The target is a polymerase beta domain protein from the Patescibacteria group, possibly one domain of a longer chain. Its binding site spans helices, strands and loops, and presents basic, acidic and hydrophobic side chains to the binder, an antibody Fv.

Target sequence: MTKSDSLIKSLVAKITDYKPEKVIVFGSLVKGTWSKDSDIDLAIIKKTNQPFYRRAADVRKMLRSRIPLDVFVFTPKEYEEAKKTNELVAEIDRTGRIVYGSAS

Starting Fv: VH: EVQLVESGGGLVQPGGSLRLSCAASGYNFDDYFTHWVRQAPGKGLEWVGMIDPFAGSTRFNPNFKDRFTISADTSKNTAYLQMNSLRAEDTAVYYCATDIDDTRILHYWGQGTLVTVSS VL: DIQMTQSPSSLSASVGDRVTITCKSSQSVYGSLYNINLLAWYQQKPGKAPKLLIYWADKLQSGVPSRFSGSGSGTDFTLTISSLQPEDFATYYCQQGQYKVLTFGQGTKVEIK

The predicted pose of the binder on its target:
Amino acid sequence: MTKSDSLIKSLVAKITDYKPEKVIVFGSLVKGTWSKDSDIDLAIIKKTNQPFYRRAADVRKMLRSRIPLDVFVFTPKEYEEAKKTNELVAEIDRTGRIVYGSAS
Amino acid sequence: EVQLVESGGGLVQPGGSLRLSCAASGYNFDDYFTHWVRQAPGKGLEWVGMIDPFAGSTRFNPNFKDRFTISADTSKNTAYLQMNSLRAEDTAVYYCATDIDDTRILHYWGQGTLVTVSS
Amino acid sequence: DIQMTQSPSSLSASVGDRVTITCKSSQSVYGSLYNINLLAWYQQKPGKAPKLLIYWADKLQSGVPSRFSGSGSGTDFTLTISSLQPEDFATYYCQQGQYKVLTFGQGTKVEIK
């Protein structure tokens, strides 16, 4: 098991209480350019009534990562719309690594 | 009411070290990033770095990474800035501030503490 | 990293004047995943800490008078004070939060005419 795979498994194990629909790793970790100075980039699909900007704090608290996280939480509706209108989200959906939840 | 109170500033010789404290109250310190920002006399604002107090992860302006460290003690609702190998150009007022929405916008600031690096 | 350039560096104005200050970033500060401009405006009086006025380019911080407003997107932003008051004579800074290293503008000093 690679160091990055072990790290990802630890993060996924901690996020189960958040009950996300899907967790996607993207950015440098997926592209193979990750270093010890890099953040970990997470896109999370979660049914929630929280405002967009409040969601990341709850996730960071659950994960307690010593490595800096960039966390982005979408509702399923937001994610489906964003895939159509946001090139970065479309890239995340196309090239990101699903680490929790169904690919379909 | 949100309050941030810095302490630990003072006069220090070049090459010396100093630890600043930022005591937080009126909000859940664990949930939000704490930032350090400095301002040299008569100059603008310069971001030093930040910490997630609960997780302990930090991010720095590269200009300070090798000389400064940021830590937090959640049981005391306090963040710390450890400054080593101080130089005259590090003379500044040091502020702590909090980012309450993870967008790196600094909603609340302390009053600042003055660090003077002089022979 | 990202340079934030304010204009003018200083200005003189009278109570009641409309004041505008501009901030230009060397790269876009639009957060595409947030769908917001990660730009803030701060006010600082001599001997005091900065105080947040405007966040996300155009949102008024709680407790800030409605005579303050922000506008702009991408790289070009404006702070407007619609009717200058005596307590508004201060230095104003813009700041971007889009990139990993936070940067501030050089400041704009608003002085009594």

Residues are numbered sequentially along each chain, not by an antibody convention. All structures and binding effects here are computed rather than measured, and may be mistaken. Each mutant is built on, and compared with, the best design so far, called the baseline.

The first mutant changes heavy-chain Ala55 to Tyr and Arg59 to Leu, both in CDR-H2. The alanine rests against target Arg64, and the arginine forms salt bridges with target Asp39 and Asp70. The result is a large predicted loss, and the complex cannot be modelled reliably. Tyrosine may be too bulky, and leucine cannot pair with acids, but the two effects are not separable here.

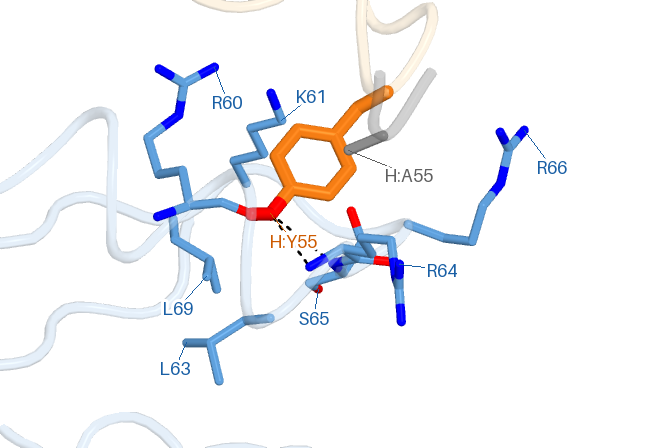
Heavy-chain Ala55 to Tyr near target Arg60, Lys61 and Arg64, with the old side chain gray, the new one orange and target residues blue. These views use one predicted model apiece and draw its polar contacts as dashes; the text counts only contacts that most of the models share.

Heavy-chain Ser57, also in CDR-H2, lies against target Arg66 and Pro68. Changing it to Ala brings a predicted gain, and this mutant becomes the baseline. Alanine keeps the same neighbors, while light-chain Leu33 picks up target Phe26. A methyl group probably suits the proline ring better than a hydroxyl, which is costly to bury without a partner.

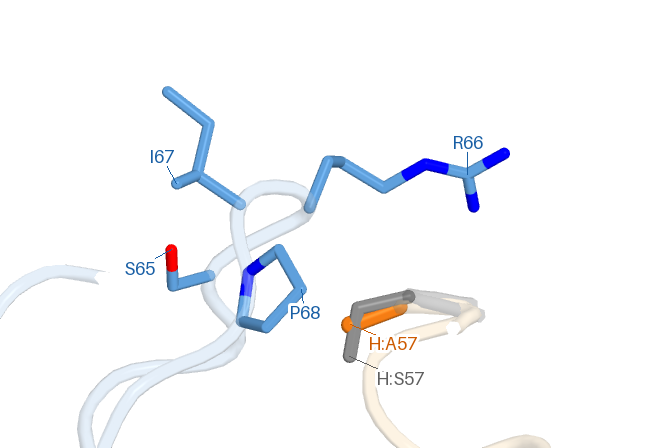
Heavy-chain Ser57 to Ala, with target Arg66 and Pro68.

Heavy-chain Ala55 to Tyr is next combined with light-chain Leu33 to Ile. The alanine touches target Arg64, while the leucine, in CDR-L1, sits among target Phe26, Phe72, Leu88 and Ile92. A large predicted loss follows, again with no dependable binding geometry. Suspicion falls on the tyrosine common to both such mutants, although isoleucine's different branching could contribute.

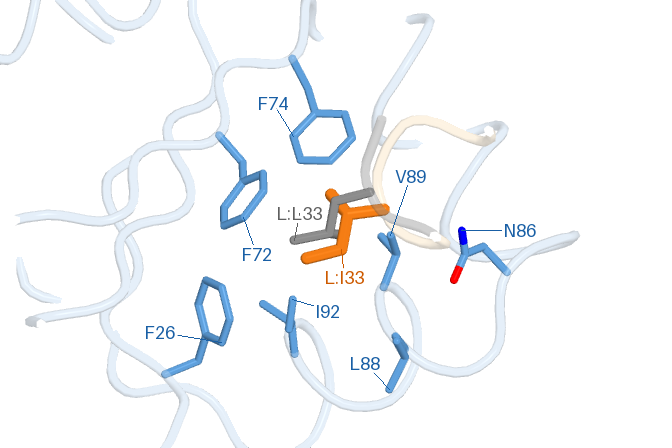
Light-chain Leu33 to Ile, with target Phe26, Phe72, Leu88 and Ile92.

Another mutant pairs heavy-chain Gly56 to Leu with Asp102 to Glu. The glycine only grazes target Arg66, and the aspartate, in CDR-H3, forms a salt bridge with target Arg60. Together they give a predicted loss. Yet leucine packs against Arg66, and glutamate keeps the bridge, contacts target Ala56 and Ala57, and hydrogen-bonds to the latter's backbone. These added contacts do not explain the result; replacing a flexible glycine may strain the loop.

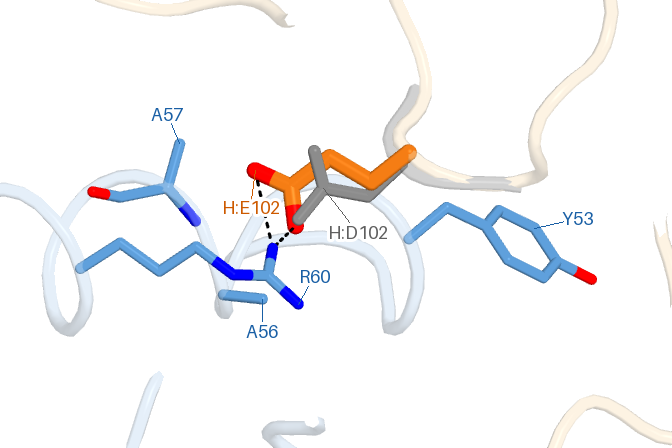
Heavy-chain Asp102 to Glu, with target Ala56, Ala57 and Arg60.

Heavy-chain Ile100, in CDR-H3, has no lasting contact with the target. Mutating it to Asp produces a large predicted loss. Aspartate makes no steady contact either, but CDR-L1 shifts: light-chain Leu33 loses target Phe26 and Ile92, while light-chain Tyr34 bonds to the backbone of target Val73 and light-chain Ile36 meets target Phe52. The isoleucine may support the antibody's loops in a way that a charged residue cannot.

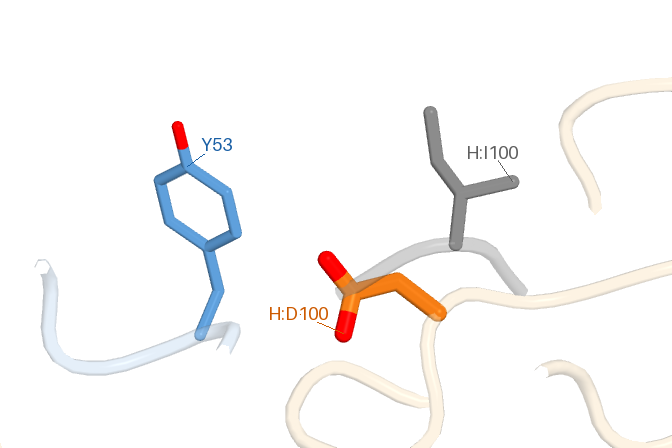
Heavy-chain Ile100 to Asp, with target Tyr53.

In CDR-L1, light-chain Leu33 is changed to Val and Tyr34 to Asn. The leucine covers target Phe26, Phe72, Leu88 and Ile92, and the tyrosine lies against target Phe52 and Phe72. This pair registers a predicted loss. Valine reaches only Phe72 and Phe74 of the target, and asparagine retains only Phe52, which light-chain Ile36 now also touches. The smaller side chains probably cover this hydrophobic surface less well.

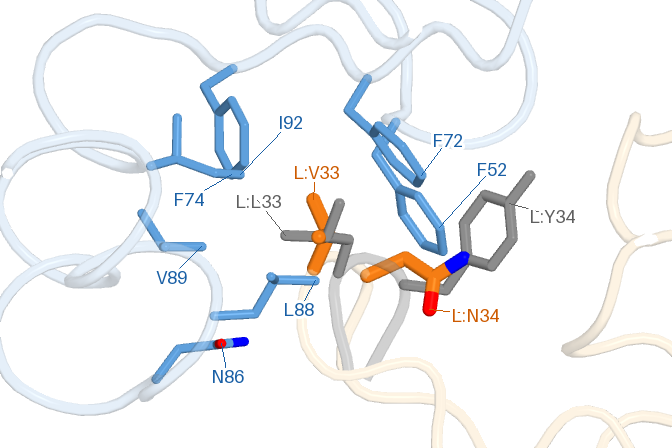
Light-chain Leu33 to Val and Tyr34 to Asn, with target Phe52, Phe72, Phe74 and Leu88.

In the same loop, light-chain Tyr30 becomes Leu and Ser32 becomes Ala. The tyrosine has no stable target contact, and the serine's backbone hydrogen-bonds to target Asn86. With a predicted gain, both mutations enter the baseline. Leucine likewise makes no steady contact, whereas alanine keeps the bond and adds packing against target Leu88. Light-chain Leu33 also reaches target Val89, and light-chain Tyr34 engages target Phe74 and the Val73 backbone. Closer nonpolar packing is a plausible cause, though neither mutation can be credited alone.

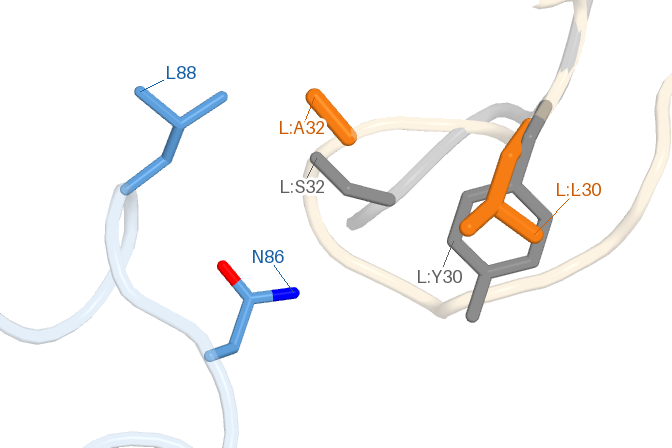
Light-chain Ser32 to Ala and Tyr30 to Leu, with target Asn86 and Leu88.

The next mutant carries light-chain Tyr34 to Phe and Gly97 to Ala. The tyrosine contacts target Phe52, Phe72 and Phe74 and bonds to the Val73 backbone; the glycine, in CDR-L3, has no steady target partner. The outcome is a predicted gain, and both are kept. Phenylalanine gives up the hydrogen bond and lies against target Phe52 and Glu78, while the new alanine makes no lasting contact.

Around them, light-chain Gly31 takes over the bond to target Asn86, light-chain Ala32 meets target Phe72, and light-chain Leu33 trades target Leu88 for Phe52. Heavy-chain Asp102 leaves target Ala56. The benefit could come from this repacking or from alanine stiffening CDR-L3.

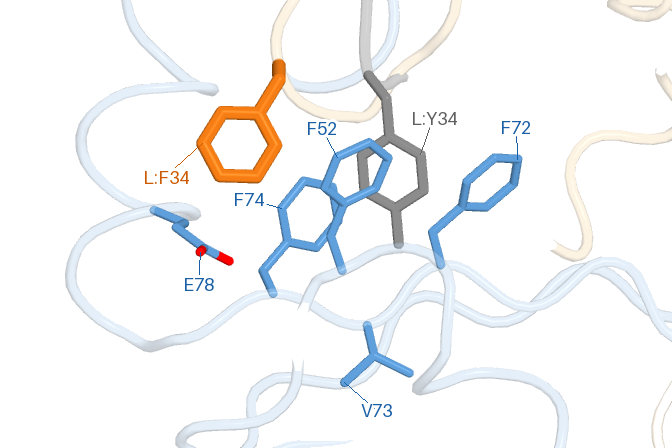
Light-chain Tyr34 to Phe, with target Phe52, Phe72, Val73, Phe74 and Glu78.

Heavy-chain Ala55, against target Arg64, is now changed alone, to Lys. The predicted loss is large. Lysine touches target Arg64 and Ser65, and distant CDR-L1 loses several newly acquired contacts. A long, positive side chain beside an arginine probably brings both crowding and repulsion.

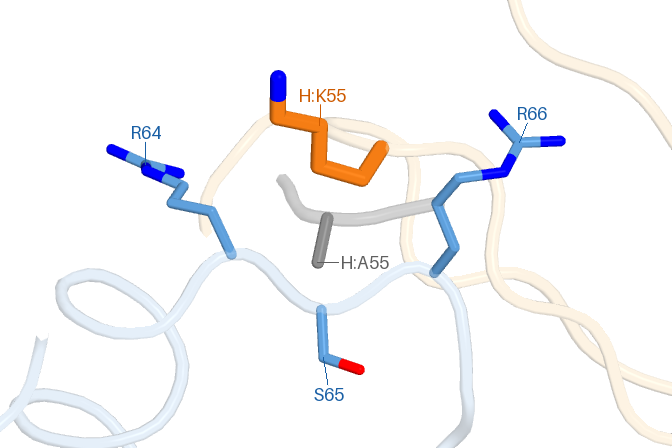
Heavy-chain Ala55 to Lys, with target Arg64, Ser65 and Arg66.

Heavy-chain Asp31 to Ile is tested with light-chain Gly31 to Asn. The aspartate, in CDR-H1, forms a salt bridge with target Lys61 and a backbone hydrogen bond with target Arg60; the glycine's backbone bonds to target Asn86. The combination suffers a large predicted loss. Isoleucine retains the backbone bond but merely packs against Lys61. Asparagine only brushes target Phe72, the Asn86 bond passes to light-chain Ala32, and CDR-L1 packing thins. Either the missing charge pair or the disturbed loop could be responsible.

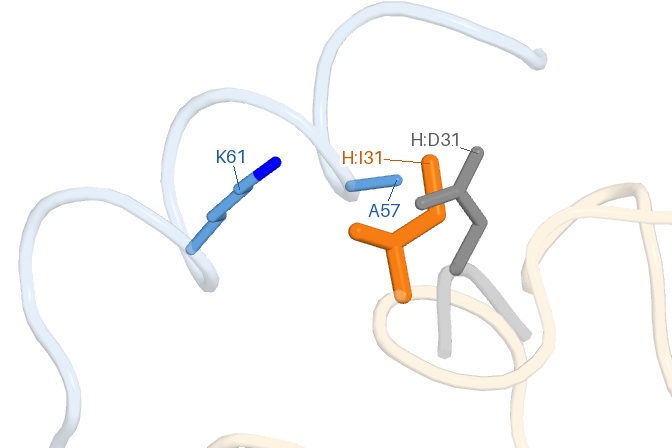
Heavy-chain Asp31 to Ile, with target Ala57 and Lys61.

A further mutant changes heavy-chain Phe33 to Met and Arg59 to Ile. The phenylalanine, in CDR-H1, leans on target Arg60, and the arginine bridges target Asp39 and Asp70. Here the modelling returns a large predicted loss. Methionine still touches Arg60, but isoleucine reaches only target Pro68. The missing salt bridges are a likely cause, consistent with the earlier leucine mutant, although position 59 is never changed alone.

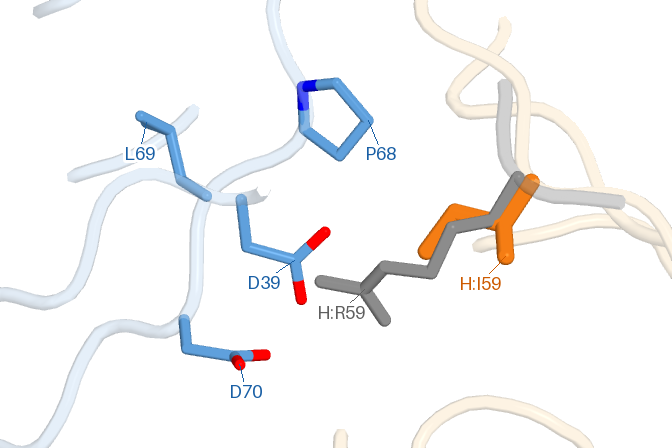
Heavy-chain Arg59 to Ile, with target Asp39, Pro68 and Asp70.

In CDR-H2, heavy-chain Asp52 becomes Ser and Thr58 becomes Val. The aspartate pairs with target Arg60, while the threonine scarcely reaches target Pro68. A predicted loss results. Serine makes only marginal contact with Arg60, and valine skims target Arg66 and Pro68, apparently too little to repay the broken salt bridge.

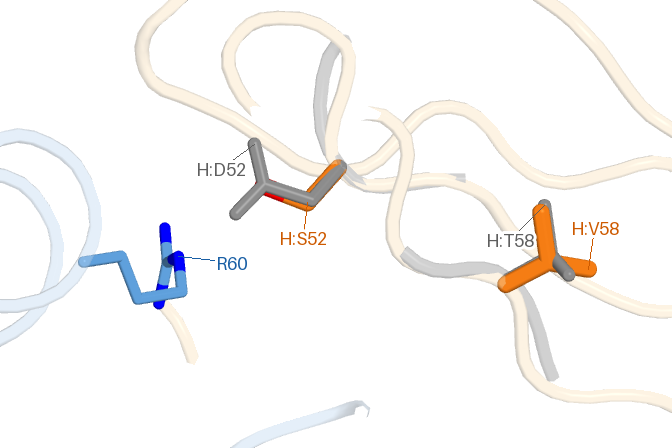
Heavy-chain Asp52 to Ser and Thr58 to Val, with target Arg60.

Heavy-chain Asp102, the other acidic partner of target Arg60, is mutated to Asn. Predicted binding is essentially unchanged, and the baseline keeps aspartate. Asparagine hydrogen-bonds to Arg60 and to the backbone of target Tyr53, suggesting that neutral polar contacts can replace this particular charge pair.

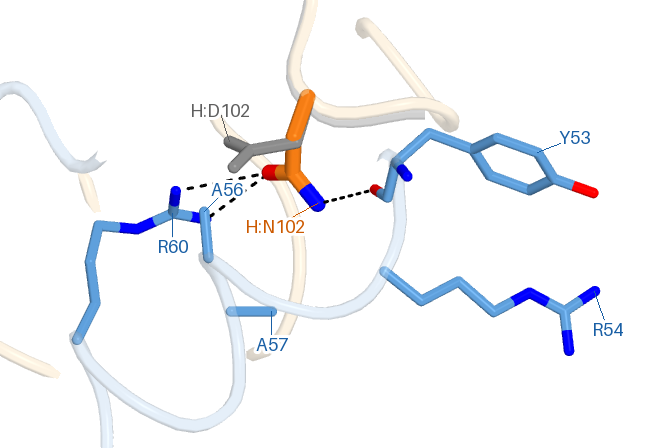
Heavy-chain Asp102 to Asn, with target Tyr53 and Arg60.

Heavy-chain Ala55, still resting on target Arg64, is changed to Val. This gives a predicted loss, milder than with lysine. Valine preserves the packing and adds a backbone hydrogen bond to target Arg66, so the contacts offer no explanation. Taken with tyrosine and lysine, it suggests that the position tolerates little beyond a methyl group.

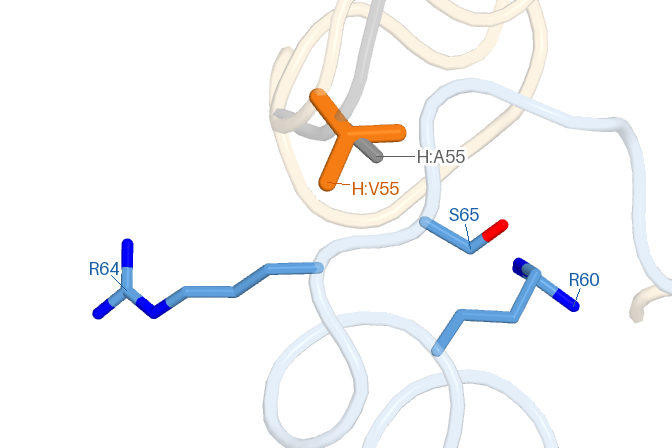
Heavy-chain Ala55 to Val, with target Arg60, Arg64 and Ser65.

Light-chain Ala32, which touches target Phe72 and Leu88, is changed to Ile. The mutation yields a predicted gain and is retained. Isoleucine keeps both contacts and extends to target Phe26, Phe74 and Ile92, probably filling hydrophobic space that alanine leaves open.

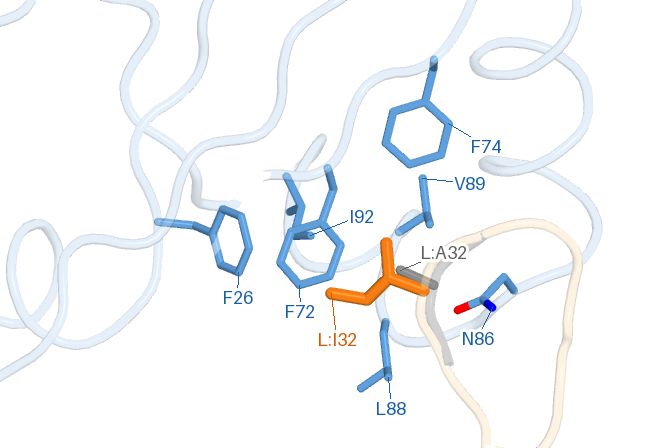
Light-chain Ala32 to Ile, with target Phe26, Phe72, Phe74, Leu88 and Ile92.

This mutant is the best design overall, with a confidently modelled interface and a large predicted gain over the start. It carries heavy-chain Ser57 to Ala and light-chain Tyr30 to Leu, Ser32 to Ile, Tyr34 to Phe and Gly97 to Ala.

Final Fv: VH: EVQLVESGGGLVQPGGSLRLSCAASGYNFDDYFTHWVRQAPGKGLEWVGMIDPFAGATRFNPNFKDRFTISADTSKNTAYLQMNSLRAEDTAVYYCATDIDDTRILHYWGQGTLVTVSS VL: DIQMTQSPSSLSASVGDRVTITCKSSQSVLGILFNINLLAWYQQKPGKAPKLLIYWADKLQSGVPSRFSGSGSGTDFTLTISSLQPEDFATYYCQQAQYKVLTFGQGTKVEIK

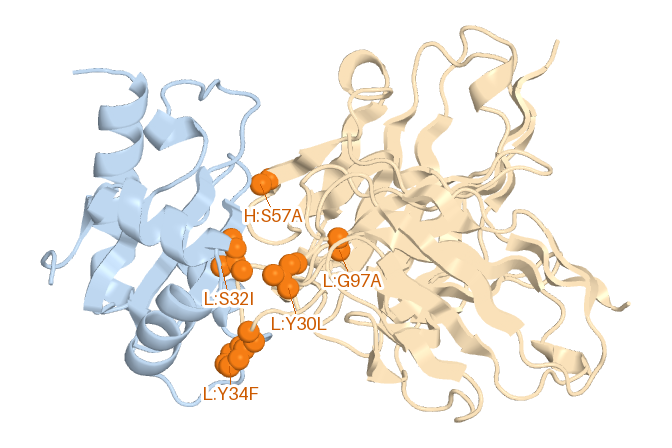
The final complex, with the target pale blue, the binder pale orange and side chains that differ from the start as orange spheres.

For this target, the predictions favor substantial nonpolar side chains at light-chain positions 32 to 34, here Ile, Leu and Phe, covering the surface around target Phe26, Phe52, Phe72, Phe74, Leu88 and Ile92. On the charged surface, they favor keeping heavy-chain Asp31 opposite target Lys61, heavy-chain Asp52 opposite target Arg60, and heavy-chain Arg59 opposite target Asp39 and Asp70, although that evidence comes from paired mutations. Heavy-chain position 102 accepts Asp or Asn, and positions 55 and 57 do best with alanine among the residues tried. The changes to avoid are bulk or positive charge at heavy-chain 55, an acid in place of heavy-chain Ile100, and shrinking light-chain 33 and 34 together.